Client: The target is 50S ribosomal protein L21 from Mycoplasma.

Target sequence: MSKKEASTPNLCFEIKNKQYLCKVGDQLISDFFSDSKEGDELAFQNVLLWEDKVGNPYIPKLEVKCKVVKHIKNKKLHIIHIISQKRHRKRMGFRAKHTLLEVSEVKKLS

Starting minibinder sequence: SEEEDPDFLSTAEAIRVLRRYLREARARLRELERAGGGEEARRLIEQYRMKIAFLERTLARKERRLAAEQQ

This is the structural model for those sequences.
């Protein structure tokens, strides 16, 4: 019962125009970050909501730190390789890659 | 009081922004529900429902705070 308390979200921020509702410690699947490697730390300042603070559109002087856990191929797409080579080429070029991030910290910048 | 810092929204401003966020999230949820669904759409629907619940709770707290500040 007490372990479910840790799943209550208190953070909403944007990565690549998509919004994520989560908490520190959560893992997120985002669009691919080609310029990053496993273990890298990424910082995002487009924070819409954090605890009881609300941005318009973003809360000033806040930063969400995320650690790159790994890059992911979308495993559900391997079945589609059998069906169509034309759809296969389009999907591999765009949808085959994602980045798994772990939210490590919300940091105040002043 | 503590949120009177010029870098942060007042309680009244936060309420206005939260109401806008709720309208936007509810509209997007309705779009997702009407589009019909594969597995991806169902995951997004769940995420937007959780976001809406969070926004509603936050708005309720802010409305109570505003009422107390005006008395």
């Amino acid at each position: 019962m007490s372990k479910k308390e840790a799943s209550t979200p208190n953070l909403c921020f944007e990565i690549k125009n998509k919004q994520y509702l989560c908490k520190v410690g959560d893992q997120l699947i985002s669009d691919f970050f080609s310029d990053s490697k496993e273990g890298d730390e990424l910082a995002f300042q487009n924070v819409l909501l954090w605890e009881d603070k609300v941005g318009n559109p973003y809360i000033p002087k806040l930063e969400v730190k995320c650690k790159v856990v790994k890059h992911i191929k979308n495993k559900k797409l391997h079945i589609i390789h059998i069906i169509s080579q034309k759809r296969h080429r389009k999907r591999m070029g765009f949808r085959a890659k994602h980045t798994l991030l772990e939210v490590s910290e919300v940091k105040k910048l002043s | 009081s503590e949120e009177e810092d010029p870098d942060f929204l007042s309680t009244a401003e936060a309420i206005r922004v939260l109401r806008r966020y709720l309208r936007e999230a509810r509209a997007r949820l309705r779009e997702l529900e009407r589009a019909g669904g594969g597995e991806e759409a169902r995951r997004l629907i769940e995420q937007y429902r959780m976001k809406i619940a969070f926004l509603e709770r936050t708005l309720a707290r802010k409305e109570r705070r505003l009422a107390a500040e005006q008395q």

Consultant: Every structure and every effect on binding discussed here is a computed prediction rather than a measurement.

Client: What happens when the binder's Asp7 is mutated to Gln?

Consultant: The variant ranks lower, so the starting design remains the template, the best design so far. The mutation removes a negative charge from the N-terminal loop, but neither design is placed reliably on the target, so contacts cannot explain the result.

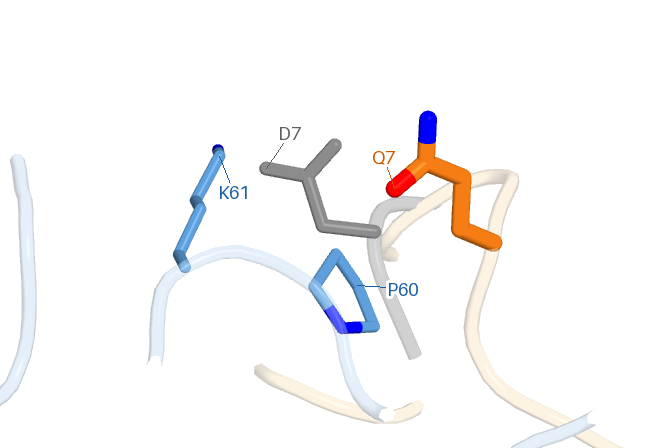
Asp7 to Gln near target Pro60 and Lys61, with the old side chain gray, the new one orange and target residues blue. Here and below, any dashes link polar atoms that lie close in one sampled model; the text goes by what most predictions agree on, which may be fewer bonds.

Client: And Glu2 to Trp, in the same loop?

Consultant: That ranks far higher and becomes the template. The binder now has a well-defined pose, with Trp2 lying against target Trp50, Leu62 and Lys108. Its broad indole ring probably anchors the loop on these nonpolar groups, including the lysine's hydrocarbon stem.

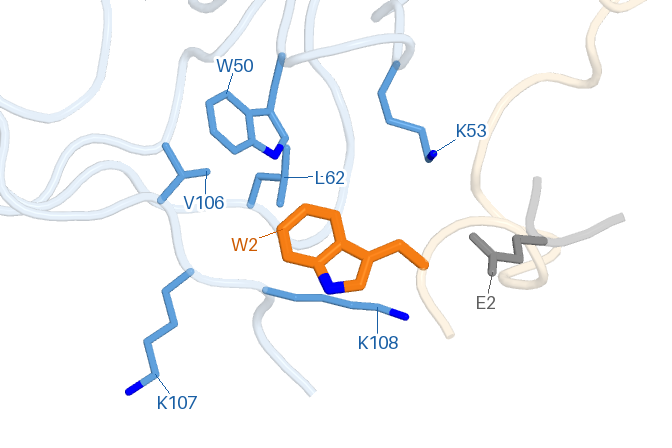
Glu2 to Trp among target Trp50, Lys53, Leu62 and Lys108, with the old binder laid onto the new pose.

Client: What about Tyr21 to Ala, in the first helix?

Consultant: It is computed to be strongly unfavorable. Tyr21 hydrogen-bonds to the backbone of target Gly55, and with alanine the binder's placement becomes uncertain. A methyl group offers neither the ring's reach nor its hydroxyl, and either loss could matter.

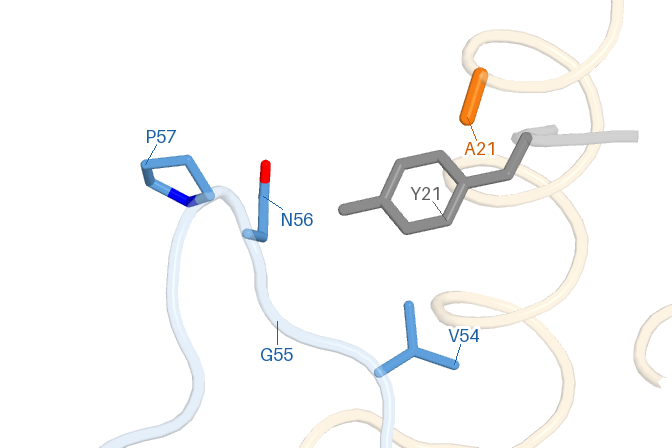
Tyr21 to Ala beside target Val54, Gly55, Asn56 and Pro57.

Client: How does Trp2 to Ser fare?

Consultant: It ranks far lower. Serine finds no lasting partner in place of target Trp50, Leu62 and Lys108. The binder also loses contacts from Asp5 to target Lys61, Phe8 to target Pro60 and Phe54 to target Leu11, suggesting that the tryptophan steadies more than its immediate surroundings.

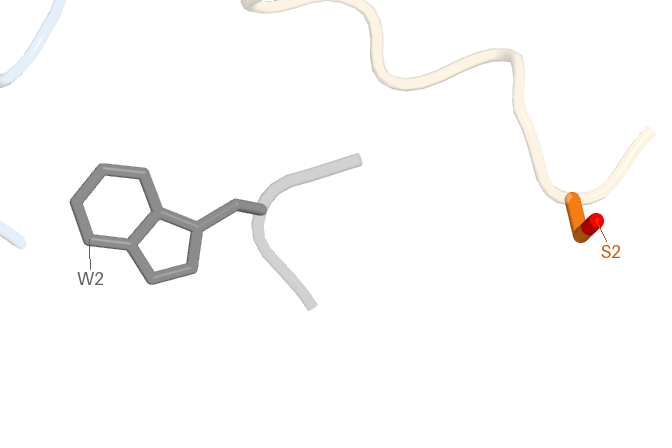
Trp2 to Ser, with the old binder superimposed on the new pose.

Client: What does Phe54 to Met do in the second helix?

Consultant: This mutation is computed to be favorable and is carried forward. Methionine keeps phenylalanine's contacts with target Pro9, Asn10, Leu11, Leu21 and Leu49 and adds Cys12, while binder Tyr21 settles against target Val54. A flexible chain may fit this largely hydrophobic patch better than a rigid ring.

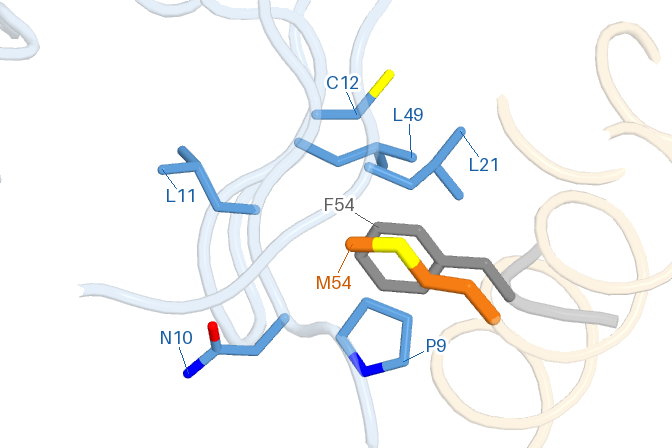
Phe54 to Met among target Pro9, Asn10, Leu11, Cys12, Leu21 and Leu49.

Client: And Ala14 to Ile, in the first helix?

Consultant: The variant ranks far below the template. Ala14 only grazes target Val54, and with isoleucine no dependable pose emerges. There may be too little room here for a bulky, branched side chain.

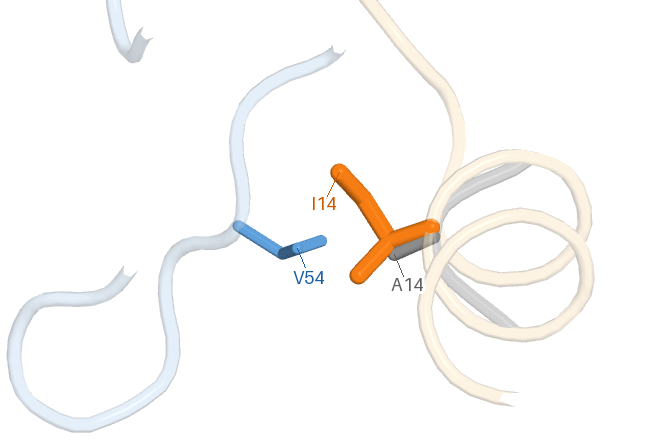
Ala14 to Ile near target Val54, with the variant laid onto the earlier design's pose.

Client: What comes of Arg43 to Glu, in the second helix?

Consultant: It ranks higher and becomes the template. Neither residue keeps contact with the target, so contacts leave the gain unexplained. One possibility is that a more negative binder suits this lysine-rich target.

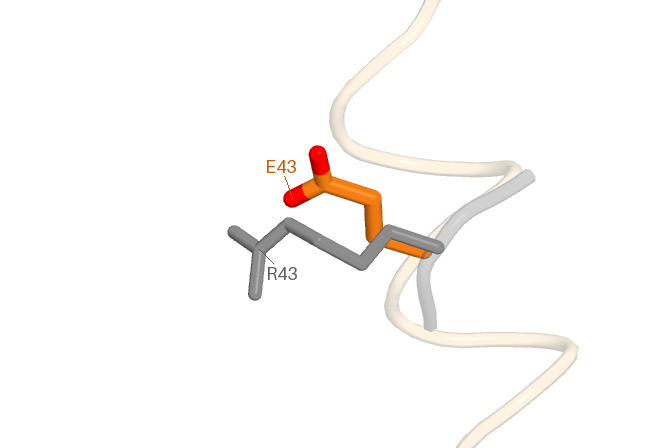
Arg43 to Glu, with no target residue close enough to draw.

Client: How about Arg20 to Trp, in the first helix?

Consultant: That is computed to be highly unfavorable. Arg20 hydrogen-bonds to target Asn56, whereas tryptophan makes no persistent contact. Binder Asp7 gains packing against target Lys61, but that does not compensate. The asparagine's amide seems better served by a long, flexible hydrogen-bond donor.

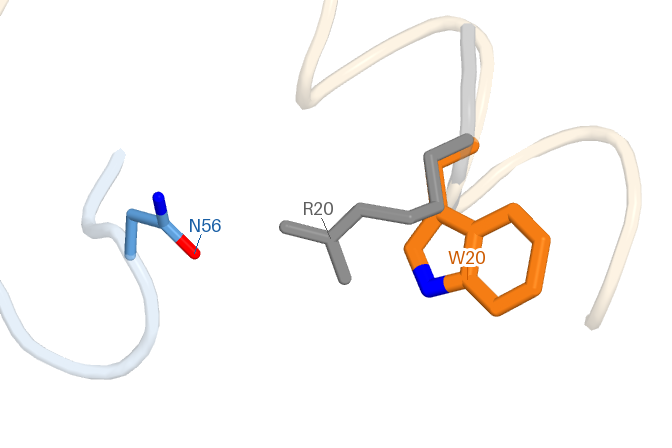
Arg20 to Trp beside target Asn56.

Client: And Leu44 to Glu, in the second helix?

Consultant: The mutation ranks higher and joins the template. Position 44 has no stable target contact before or after, yet the binder's loop gains interactions. Trp2 hydrogen-bonds to the backbone of target Lys61, and Glu3 forms a backbone hydrogen bond to target Lys53 and a salt bridge with target Lys108. The effect is presumably indirect, perhaps through charge or helix packing.

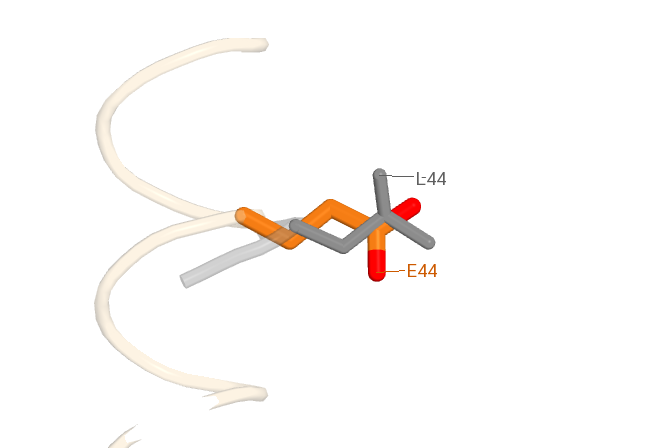
Leu44 to Glu, with no target residue within drawing range.

Client: What does Trp2 to Glu do on this template?

Consultant: It ranks lower. Tryptophan rests against target Trp50, Lys53, Leu62 and Lys108 and bonds to the Lys61 backbone, while glutamate merely brushes Lys53. Binder Glu3 loses its hydrogen bond and salt bridge, and Asp5 its packing against target Lys61. Negative charge appears to be no substitute for the ring.

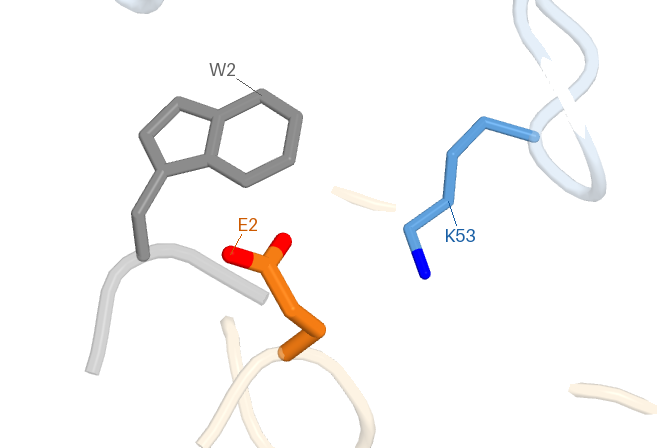
Trp2 to Glu near target Lys53, with the old binder overlaid on the new pose.

Client: What about Leu9 to Ile, in the loop?

Consultant: This one is computed to be strongly unfavorable. Leucine sits against target Val54 and Asn56, which isoleucine hardly reaches. Binder Glu13 gains a hydrogen bond to that asparagine, and Ala14 and Val17 meet the valine. However, Trp2 loses target Trp50 and Lys61, and Glu3 loses target Lys53. Branching nearer the backbone may shift the binder at the expense of its anchor.

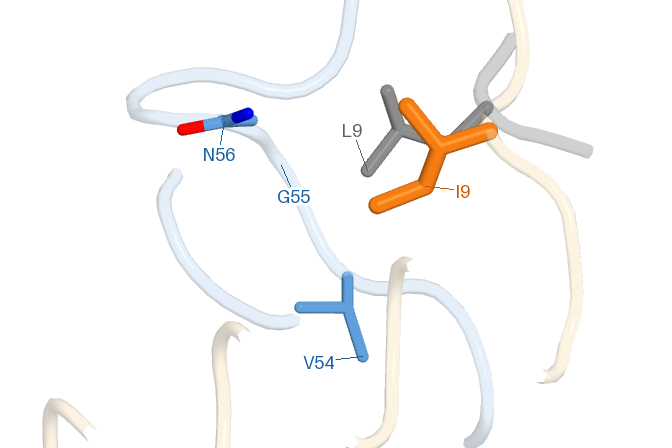
Leu9 to Ile beside target Val54, Gly55 and Asn56.

Client: And Met50 to Val, in the second helix?

Consultant: It ranks about the same, so the template keeps Met50. Both side chains lie against target Pro9, and valine also meets target Leu21, with no clear predicted benefit.

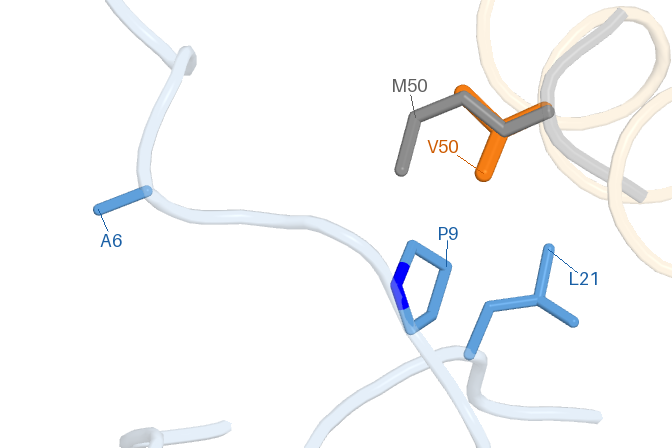
Met50 to Val near target Ala6, Pro9 and Leu21.

Client: How does Trp2 to Phe compare?

Consultant: Phenylalanine ranks lower. It only skims target Lys53 and Lys108, giving up Trp50, Leu62 and the bond to Lys61. Binder Glu3 loses its polar contacts, and Asp5 its packing. Aromatic character alone seems insufficient, as phenylalanine is smaller and lacks the indole's hydrogen-bond donor.

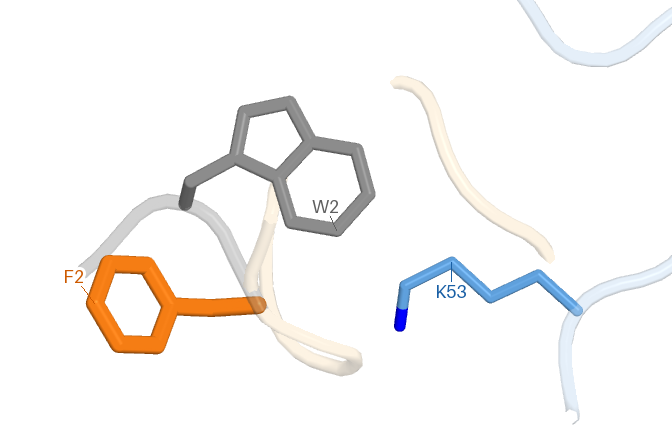
Trp2 to Phe near target Lys53, with the old binder laid onto the new pose.

Client: What happens with Lys51 to Gly, in the second helix?

Consultant: The change is computed to be unfavorable. Lysine hydrogen-bonds to target Gln19 and leans on target Leu21, whereas glycine retains only a faint touch on the leucine. Polar contacts from binder Trp2 and Glu3 also disappear. Besides removing a side chain, glycine may loosen the helix.

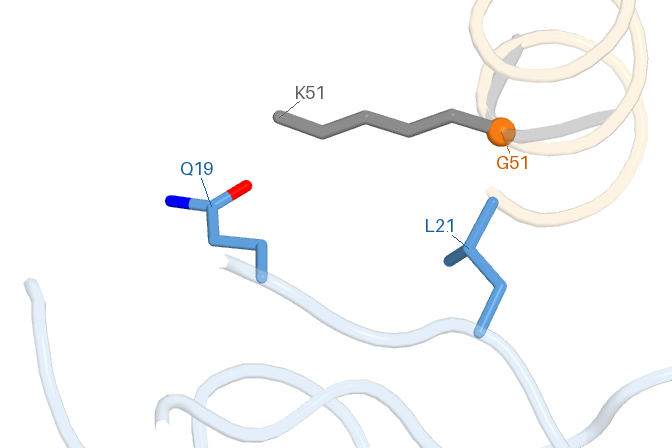
Lys51 to Gly beside target Gln19 and Leu21.

Client: And Trp2 to Asp?

Consultant: That variant ranks below the template. Aspartate packs and forms a salt bridge with target Lys53 but loses tryptophan's other partners. Binder Asp5 and Phe8 pick up target Lys108, while Glu3 loses its bonds and Asp5 its packing against target Lys61. The new charge pairs apparently cannot replace the arrangement around the indole.

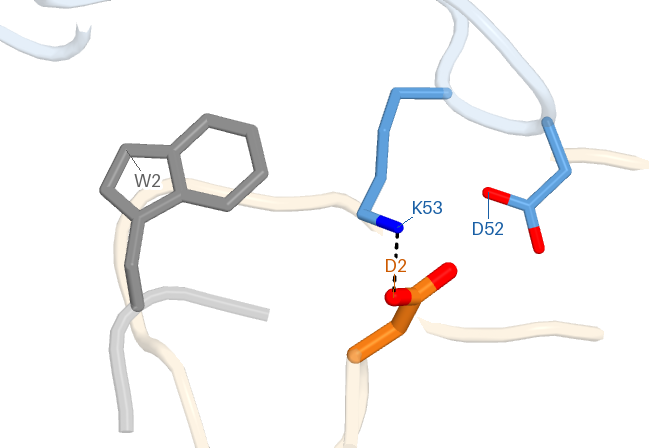
Trp2 to Asp near target Asp52 and Lys53, with the old binder superimposed on the new pose.

Client: What about Met50 to Ile?

Consultant: It is computed to be roughly neutral, and Met50 stays. Like valine, isoleucine keeps target Pro9 and adds target Leu21. This position seems to tolerate hydrophobic side chains of different shapes.

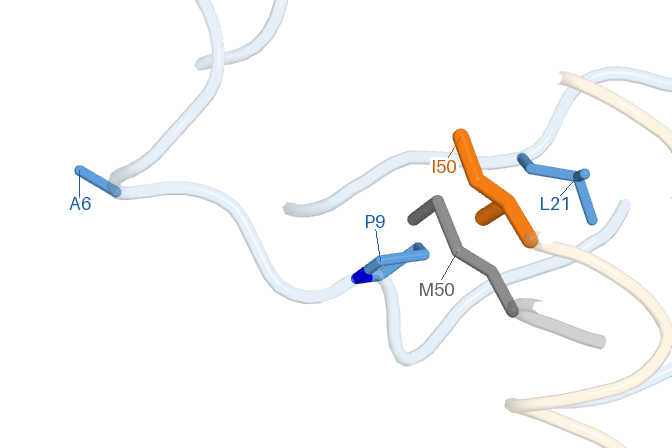
Met50 to Ile near target Ala6, Pro9 and Leu21.

Client: How does Glu3 to Ile fare in the loop?

Consultant: It ranks lower. Glutamate's bonds to target Lys53 and Lys108 give way to no lasting contact, and binder Trp2 and Asp5 lose interactions too. Binder Arg61 gains packing and a salt bridge with target Asp52, without making up the difference. The acid probably helps hold the loop among the target's lysines.

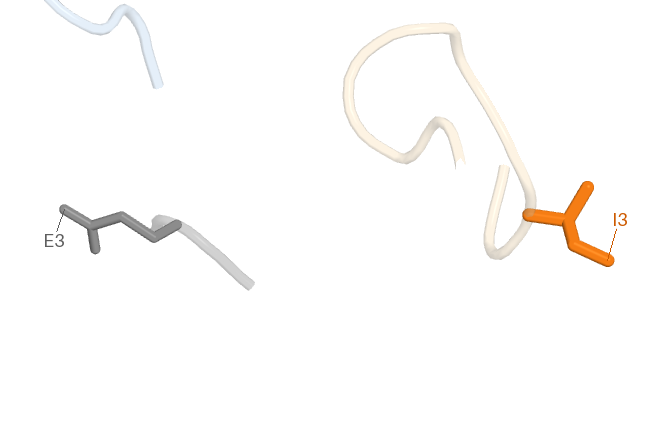
Glu3 to Ile, with the old binder overlaid on the new pose.

Client: And Arg65 to Tyr, in the second helix?

Consultant: Tyrosine is computed to be unfavorable. Arginine lightly touches target Asp52, while tyrosine has no consistent partner. Binder Lys62 gains packing against that aspartate and Asp5 pairs with target Lys108, but Trp2, Glu3 and Asp5 each lose an interaction. Arginine's faint contact explains little, though its positive charge may help near the acid.

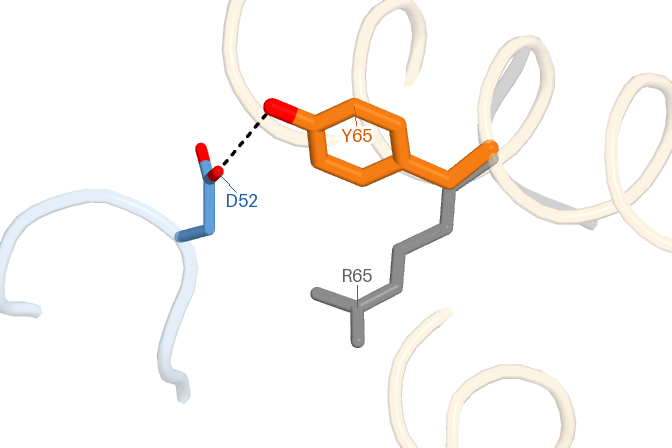
Arg65 to Tyr near target Asp52, with the old binder laid onto the new pose.

Client: What does the binder mutation Arg61 to Lys do, in the same helix?

Consultant: It ranks about level with the template, which keeps arginine. A hydrogen bond to the backbone of target Glu51 is exchanged for a salt bridge with target Asp52, so either basic residue seems to suit this acidic stretch.

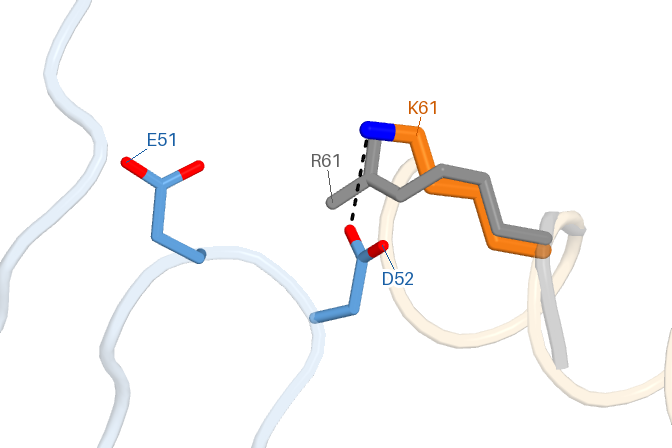
Arg61 to Lys beside target Glu51 and Asp52.

Client: Which design is best overall?

Consultant: It is the one combining Glu2 to Trp, Phe54 to Met, Arg43 to Glu and Leu44 to Glu. It ranks far higher than the start, and its interface is predicted with confidence.

Its sequence is: SWEEDPDFLSTAEAIRVLRRYLREARARLRELERAGGGEEAREEIEQYRMKIAMLERTLARKERRLAAEQQ

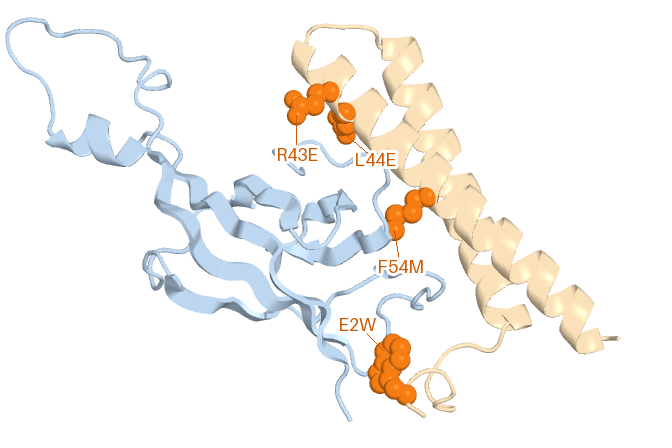
The whole final complex, with the target pale blue, the binder pale orange and side chains that differ from the start as orange spheres.

Client: So what does this target want from a binder?

Consultant: In the binder's loop, the predictions favor tryptophan at position 2, against target Trp50, Leu62 and Lys108, over serine, phenylalanine or either acid. They also favor Glu3, paired with target Lys108, and Leu9, against target Val54 and Asn56. In the final model, binder Asp5 and Asp7 pair with target Lys61, and Phe8 lies against target Lys53, Ile59 and Pro60.

In the first helix, they favor a small Ala14, with Arg20 and Tyr21 hydrogen-bonding to the target's loop at Asn56 and Gly55. In the second, they favor flexible Met54 on the hydrophobic patch around target Leu11 and Leu49, Lys51 reaching target Gln19, and glutamates at positions 43 and 44, outside the interface. Binder position 50 accepts methionine, valine or isoleucine, and position 61 arginine or lysine.

The predictions argue against isoleucine at binder positions 3, 9 or 14, glutamine at 7, tryptophan at 20 and tyrosine at 65, and against cutting back the side chains of Tyr21 or Lys51.